# Side-chain replacements in a minibinder for 4-hydroxy-2-oxoglutarate aldolase

Target, 4-hydroxy-2-oxoglutarate aldolase from Actinomycetes: MTTLPSVVVILRGLDPDDVLSATDALREAGVGAVEVTLNSPNALTSLARLISTHPQYMVGAGTVRTVRHVRAVAELGARFVLSPHTDAELITATKNHGLLSIPGAFTPTEIEQAWNYGADVVKVFPVHTVGPAYLRAVREPLDNIPLLACGGLTAELGRACLAAGCHALGVGIGLLDQRAVRERDWPAVTRAARRYLEEIRG

Starting minibinder, 73 residues: SREEEIRRLKRKIMKVQAKISLTELLLEELQRQAAEANTPKIQALIRAAKKKIAALKRVEARLKRELRAVEGQ

The predicted pose of the binder on its target:
Amino acid sequence: MTTLPSVVVILRGLDPDDVLSATDALREAGVGAVEVTLNSPNALTSLARLISTHPQYMVGAGTVRTVRHVRAVAELGARFVLSPHTDAELITATKNHGLLSIPGAFTPTEIEQAWNYGADVVKVFPVHTVGPAYLRAVREPLDNIPLLACGGLTAELGRACLAAGCHALGVGIGLLDQRAVRERDWPAVTRAARRYLEEIRG
Amino acid sequence: SREEEIRRLKRKIMKVQAKISLTELLLEELQRQAAEANTPKIQALIRAAKKKIAALKRVEARLKRELRAVEGQ
């Protein structure tokens, strides 16, 4: 496996039991990958349980800010690492452990630097503040660099980002259905995720 | 060959370092849990994690000595 699925759902702020239940609901909907943010409660426990329960599923870690965290999530068997920023040492460590590296960037200089450091996909965040026109503009001179769009991606904005040529989307689980997540209505989360996936494909 | 042995030792060191990093970070999670609601079970897990870290650090030190010896040949 060498290709990131086109939608990564971000599991921010959930405890380990909710991470498992949310992932089951998202898998049922056809979501190809999830990311557990390391600033979530007991995030390493969540990652460990999720990976052991679903060893073939594409599970990654987000908000990864130190080499120490890269080492830990690699040892757990995470498949990819998202960072909020571009850092050569983090990108190098991620690649040295055989994981996909998805560092955060915004400007052309940052995107180019992340790519040159060895990123597999460059995360552009926050997209909702600038819209898809920004992505089209950045991609004109940098069209060889695969992008993951992140930040406020409604289905409409997400489809526009894909049409602008982004390789993938990072979508917060709360954006799919905040009330359903808060109330642990996992069937409603499944339905919301299905609608999202259908709407972005057009 | 000497180069193959250097690569082998470096891979072993990287694997041990990953285990240390994971165990240290899990220990931090346990220590936070203990601060909220300490139990004999949590304390036993904390002791086990500390012992594991110490053992892994001894393995790391041994491997680093071995690597230096091969590199100095």

The target site is mostly helical, and the binder meets it with helix 1. At one end, binder M14 touches target N96 and H97. Binder Q17, A18 and S21 lie against target R71, while K15 and K19 meet target E75. In the middle, binder L22, L25 and L26 cover a largely nonpolar patch around target L44, A72 and L76, and binder E24 and E28 form salt bridges with target R68. At the other end, binder E29 and Q33 reach target residues N42 to T45.

All structures and binding effects here are computed, not measured. Each trial is compared with the parent sequence, meaning the best design up to that point.

## Trial 1: L to K at position 22, E to D at position 29

This pair of replacements vs. the parent sequence: a large predicted binding advantage to the parent. The variant cannot be placed reliably on the target.

Binder L22 normally rests against target A72, E75 and L76, and lysine brings a charge to that mostly nonpolar spot. Aspartate is shorter than E29 and may fall short of its hydrogen bonds to target T45 and the backbone of A43 and L44. Either change could be responsible.

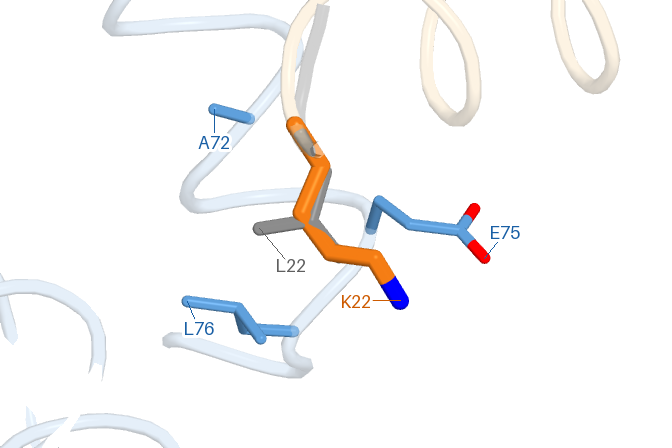
L to K at position 22 near target A72, E75 and L76, with the old side chain in gray, the new one in orange and target residues in blue. In every panel, a dashed line is a polar contact in that particular model; the text counts only contacts that most of the models share.

## Trial 2: A to R at position 18

Judged against the parent sequence, this replacement confers greatly diminished predicted binding. Binder A18 touches target R71, but no dependable arrangement emerges with arginine. The new side chain is much longer and positively charged, although without a reliable structure the contacts do not explain the loss.

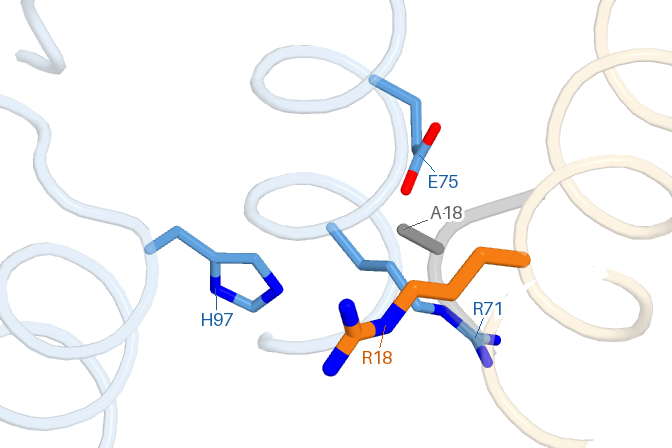
A to R at position 18, with target R71, E75 and H97.

## Trial 3: L to A at position 25

Predicted affinity after this replacement: sharply reduced. Binder L25 sits among target L44, R68 and H69. Alanine's methyl group probably leaves much of that space empty, giving up nonpolar contact in the middle of the interface, and the variant's position on the target becomes uncertain.

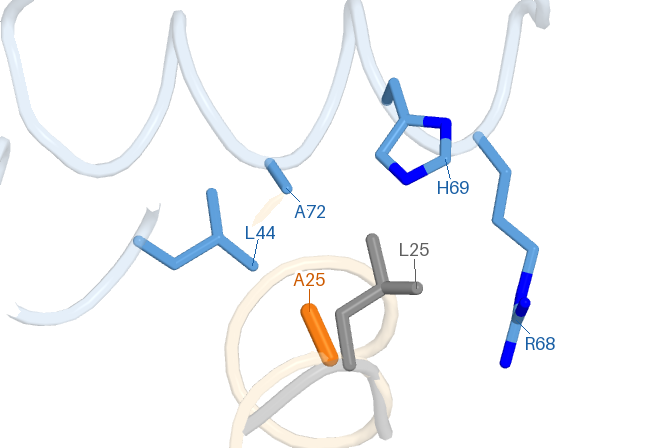
L to A at position 25, overlaid on the parent's pose, with target L44, R68, H69 and A72.

## Trial 4: M to F at position 14, L to A at position 25

Once these replacements are introduced, the modelled interaction weakens greatly, and no trustworthy complex results. Phenylalanine puts a rigid ring where flexible binder M14 meets target N96 and H97. Since alanine at 25 is already very costly alone, the trial shows only that F14 does not rescue it.

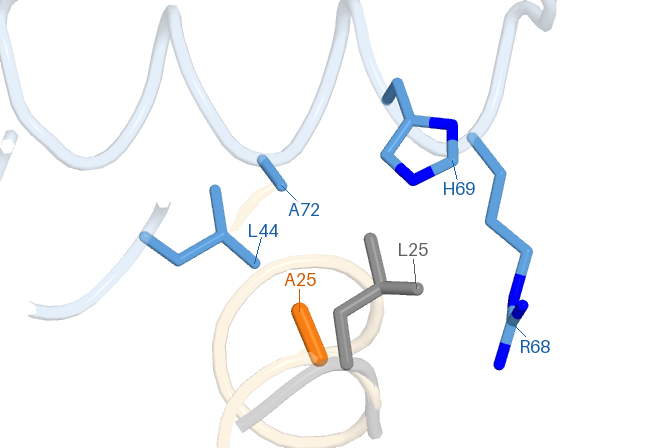
L to A at position 25, overlaid on the parent's pose, beside target L44, R68, H69 and A72.

## Trial 5: A to R at position 18, E to Q at position 29

This pair vs. the parent sequence: predicted binding advantage to the variant, which becomes the new parent.

Where alanine reached only target R71, binder R18 also lies along A74, E75 and H97, and it hydrogen-bonds to the side chain and backbone of H97. Binder Q29 gives up glutamate's contacts with target A43 and L44, keeps a hydrogen bond to T45 and gains one to N42. Its neutral amide can both donate and accept hydrogen bonds, which suits these polar partners.

The same arginine fares very badly in trial 2, so its value appears to depend on Q29. Glutamine is not tested alone, and the contacts do not show how these distant positions cooperate.

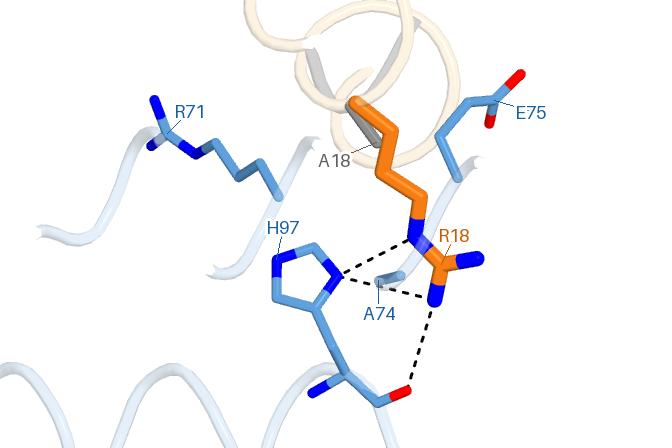
A to R at position 18, shown with target R71, A74, E75 and H97.

## Trial 6: R to M at position 18

Judged against the new parent, methionine confers much poorer predicted binding. It still touches target A74, E75 and H97, but loses the contact with R71 and the hydrogen bonds to H97. A long, flexible side chain therefore seems insufficient here without a polar tip.

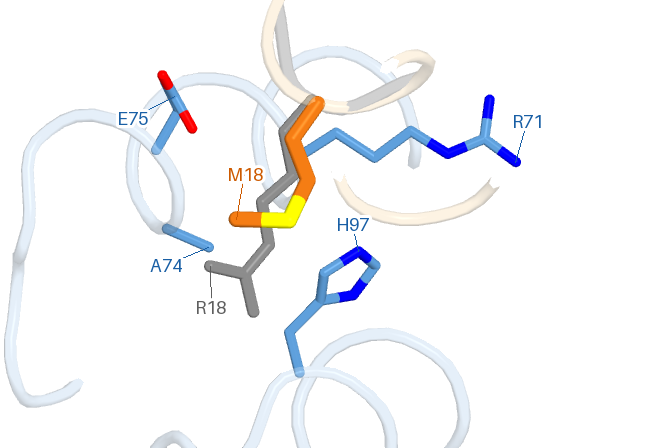
R to M at position 18, with target R71, A74, E75 and H97.

## Trial 7: L to Y at position 25

Computed affinity after this replacement: greatly reduced, with no well-defined binding mode. Tyrosine's ring and hydroxyl may be too bulky for the space binder L25 fills among target L44, R68 and H69. Together with the alanine result, this suggests a need for a medium-sized nonpolar side chain.

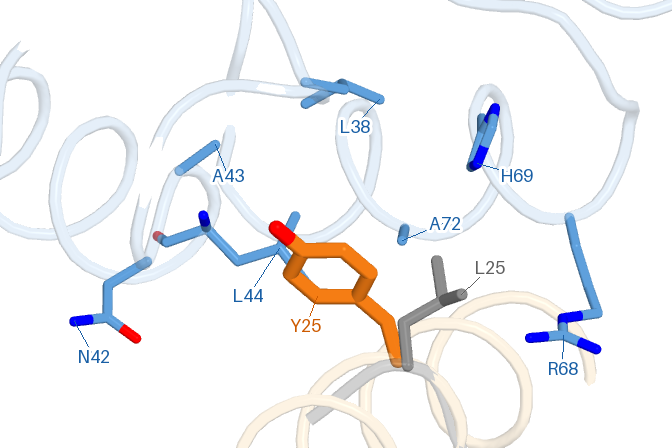
L to Y at position 25, overlaid on the parent's pose, with target L38, N42, A43, L44, R68, H69 and A72.

## Trial 8: Q to E at position 17, R to M at position 18

Once both replacements are introduced, the predicted interaction weakens sharply and the binder's placement is unresolved. Binder Q17 lies against target R71, so a glutamate could in principle pair with that positive charge. Any such benefit fails to offset M18, which removes the hydrogen-bonding tip and is very costly by itself.

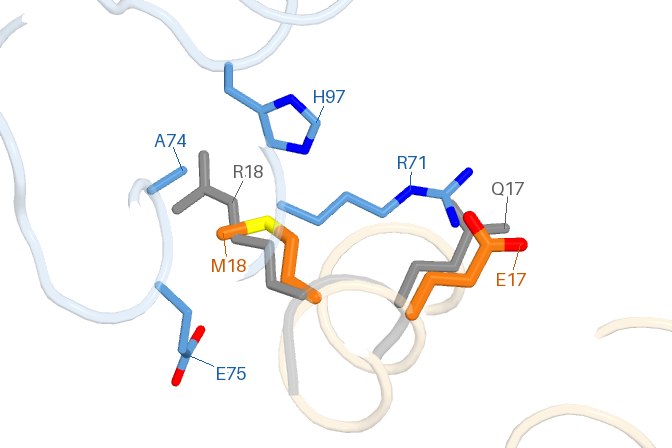
Q to E at position 17 and R to M at position 18, with target R71, A74, E75 and H97.

## Trial 9: R to Q at position 18

Glutamine vs. the parent sequence: predicted binding advantage to the parent, by a smaller margin than with methionine.

Binder Q18 keeps contact with target R71, A74, E75 and H97 and still hydrogen-bonds to the H97 side chain, but not to its backbone. Elsewhere, binder K15 gains a salt bridge with target E75, while binder Q29 loses its close packing against target N42 and binder Q33 loses its hydrogen bond to it. The cost may thus be spread over both ends of the interface.

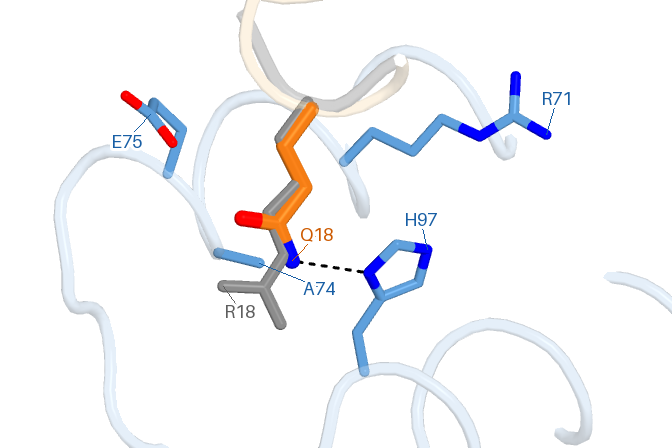
R to Q at position 18, with target R71, A74, E75 and H97.

## Trial 10: M to L at position 14

Judged against the parent sequence, leucine confers diminished predicted binding. Binder M14 now touches only target H97, and leucine does the same, yet the distant hydrogen bond from binder Q29 to target T45 disappears. The branched side chain may seat the helix a little differently, but the local contacts give no clear explanation.

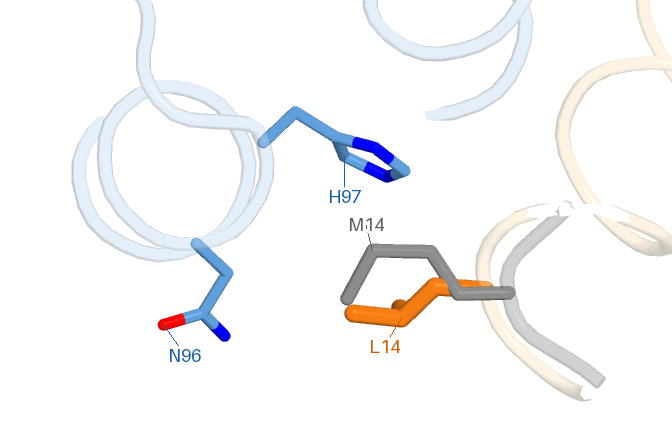
M to L at position 14, with target N96 and H97.

## Trial 11: Q to G at position 29

Predicted affinity after this replacement: steeply reduced, and the complex cannot be modelled with confidence. Glycine has no side chain to make the hydrogen bonds from binder Q29 to target N42 and T45. It also tends to destabilize helices, so both lost contacts and a looser helix 1 may contribute.

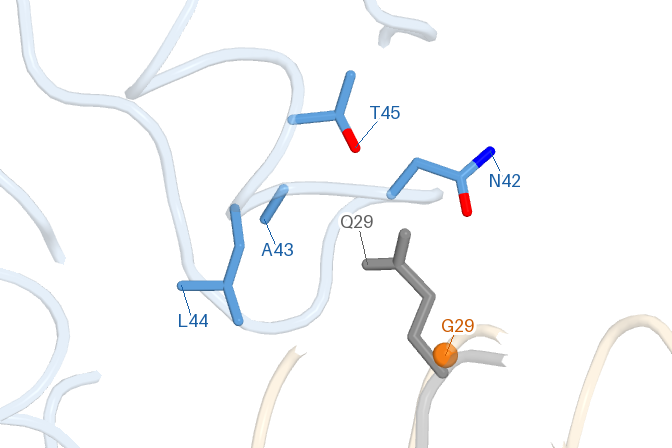
Q to G at position 29, overlaid on the parent's pose, with target N42, A43, L44 and T45.

## Trial 12: E to Q at position 24, L to F at position 26

Once this pair is introduced, the computed interaction weakens greatly, leaving no reliable bound structure. Glutamine lacks the charge that lets binder E24 form a salt bridge with target R68. Phenylalanine is larger than binder L26 and may crowd target L44. Their separate effects are unknown.

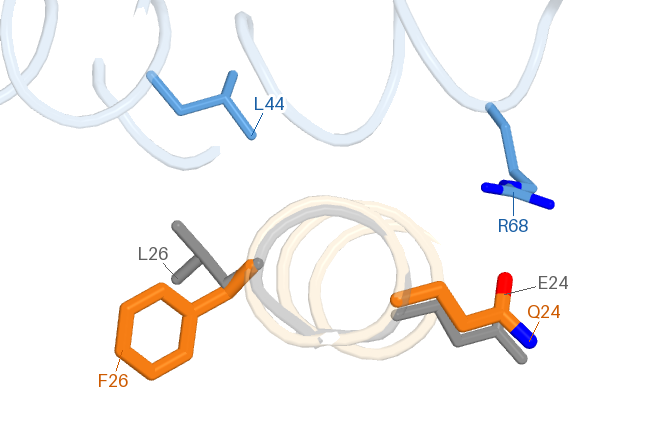
E to Q at position 24 and L to F at position 26, overlaid on the parent's pose, with target L44 and R68.

## Trial 13: Q to N at position 33

Asparagine vs. the parent sequence: predicted binding advantage to the variant, so N33 is carried forward along with R18 and Q29.

Both the old and new binder side chains hydrogen-bond to target N42, so the contacts alone do not explain the gain. One possibility is that the shorter amide gives up less flexibility in forming the bond.

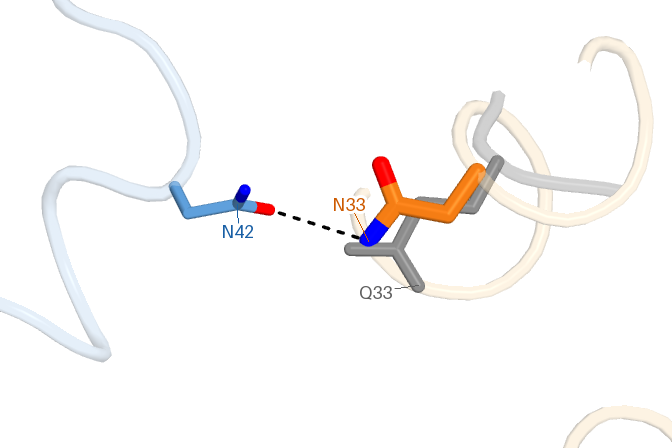
Q to N at position 33, with target N42.

## Trial 14: E to I at position 24, L to Q at position 26

Judged against the updated parent, these replacements confer far weaker predicted binding, with no settled placement on the target. Isoleucine cannot make binder E24's salt bridge to target R68, and glutamine sets a polar group where binder L26 meets target L44. As in trial 12, both positions change together, so the loss cannot be assigned to either.

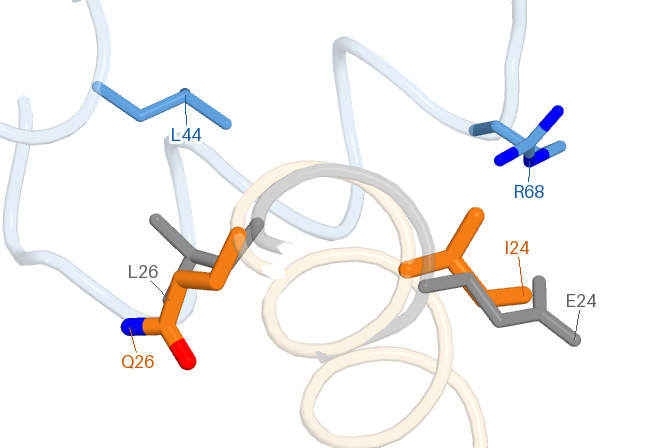
E to I at position 24 and L to Q at position 26, overlaid on the parent's pose, with target L44 and R68.

## Trial 15: V to A at position 70

Predicted affinity after this replacement: essentially unchanged, and the parent is retained. Binder position 70 is in helix 2, where neither valine nor alanine makes lasting contact with the target. That probably explains why the smaller side chain is tolerated.

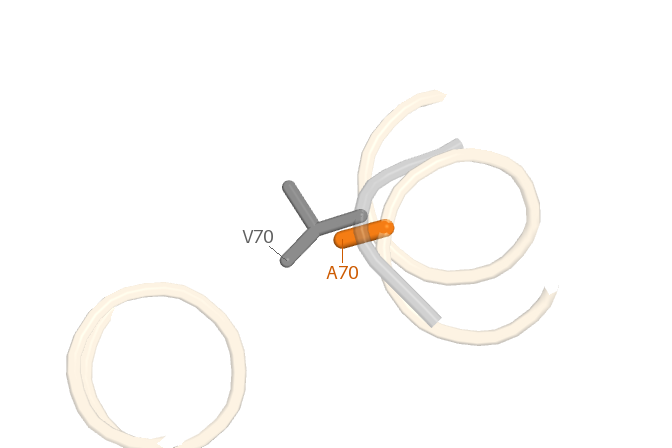
V to A at position 70, with no target residue near enough to be drawn.

## Trial 16: R to Q at position 18, L to Q at position 45

Once these replacements are introduced, the modelled interaction stays about as strong as before, and neither is carried forward.

Binder Q18 again keeps arginine's contacts except for the hydrogen bond to the backbone of target H97, and this time binder K19 gains a salt bridge with target E75. Binder position 45, in helix 2, has no persistent target contact as leucine or glutamine. The milder outcome than in trial 9 could reflect the salt bridge, Q45 or the N33 now in the parent, and the trial does not separate them.

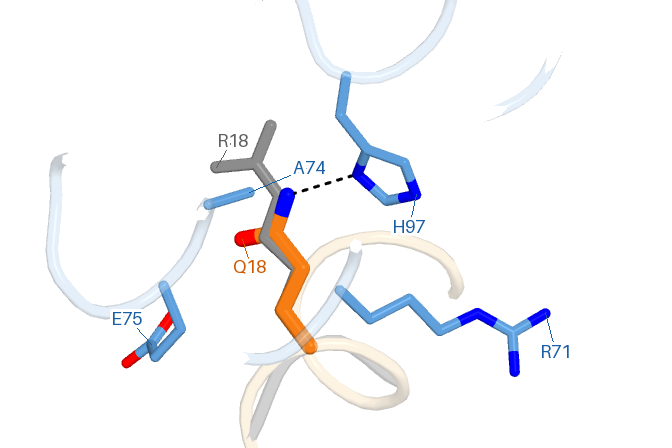
R to Q at position 18, beside target R71, A74, E75 and H97.

## The resulting design

The best design is the variant from trial 13: SREEEIRRLKRKIMKVQRKISLTELLLEQLQRNAAEANTPKIQALIRAAKKKIAALKRVEARLKRELRAVEGQ

It carries A to R at position 18, E to Q at position 29 and Q to N at position 33. It is predicted to bind better than the starting minibinder, and its interface is modelled with confidence.

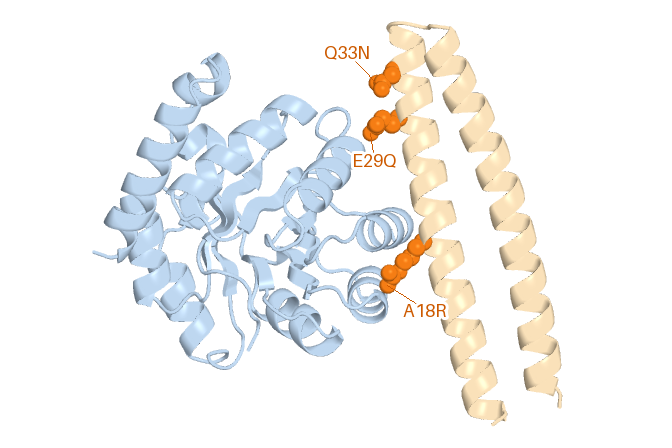
The whole final complex, with the target in pale blue, the binder in pale orange and the side chains that differ from the start as orange spheres.

## What this target wants from a binder

The predictions favor a helix with a nonpolar middle and hydrogen-bonding side chains toward each end. In the middle, binder position 25 prefers leucine against target L44, R68 and H69, and both alanine and tyrosine are best avoided. Binder L22 and L26 extend that nonpolar surface, while E24 and E28 pair with target R68. Keeping them is the cautious choice, although 22, 24 and 26 are changed only in pairs and 28 is untested.

Toward target H97, the predictions favor methionine over leucine at binder position 14, and a long side chain with a polar tip at 18. Arginine serves when accompanied by Q29 but fares badly with E29. Glutamine at 18 ties in one setting and loses in another, and methionine there is costly.

Toward target N42 and T45, the favored binder residues are neutral amides: glutamine at 29, where glycine should be avoided, and asparagine at 33. The replacements tried in helix 2 bring no predicted gain, consistent with helix 1 carrying the interface.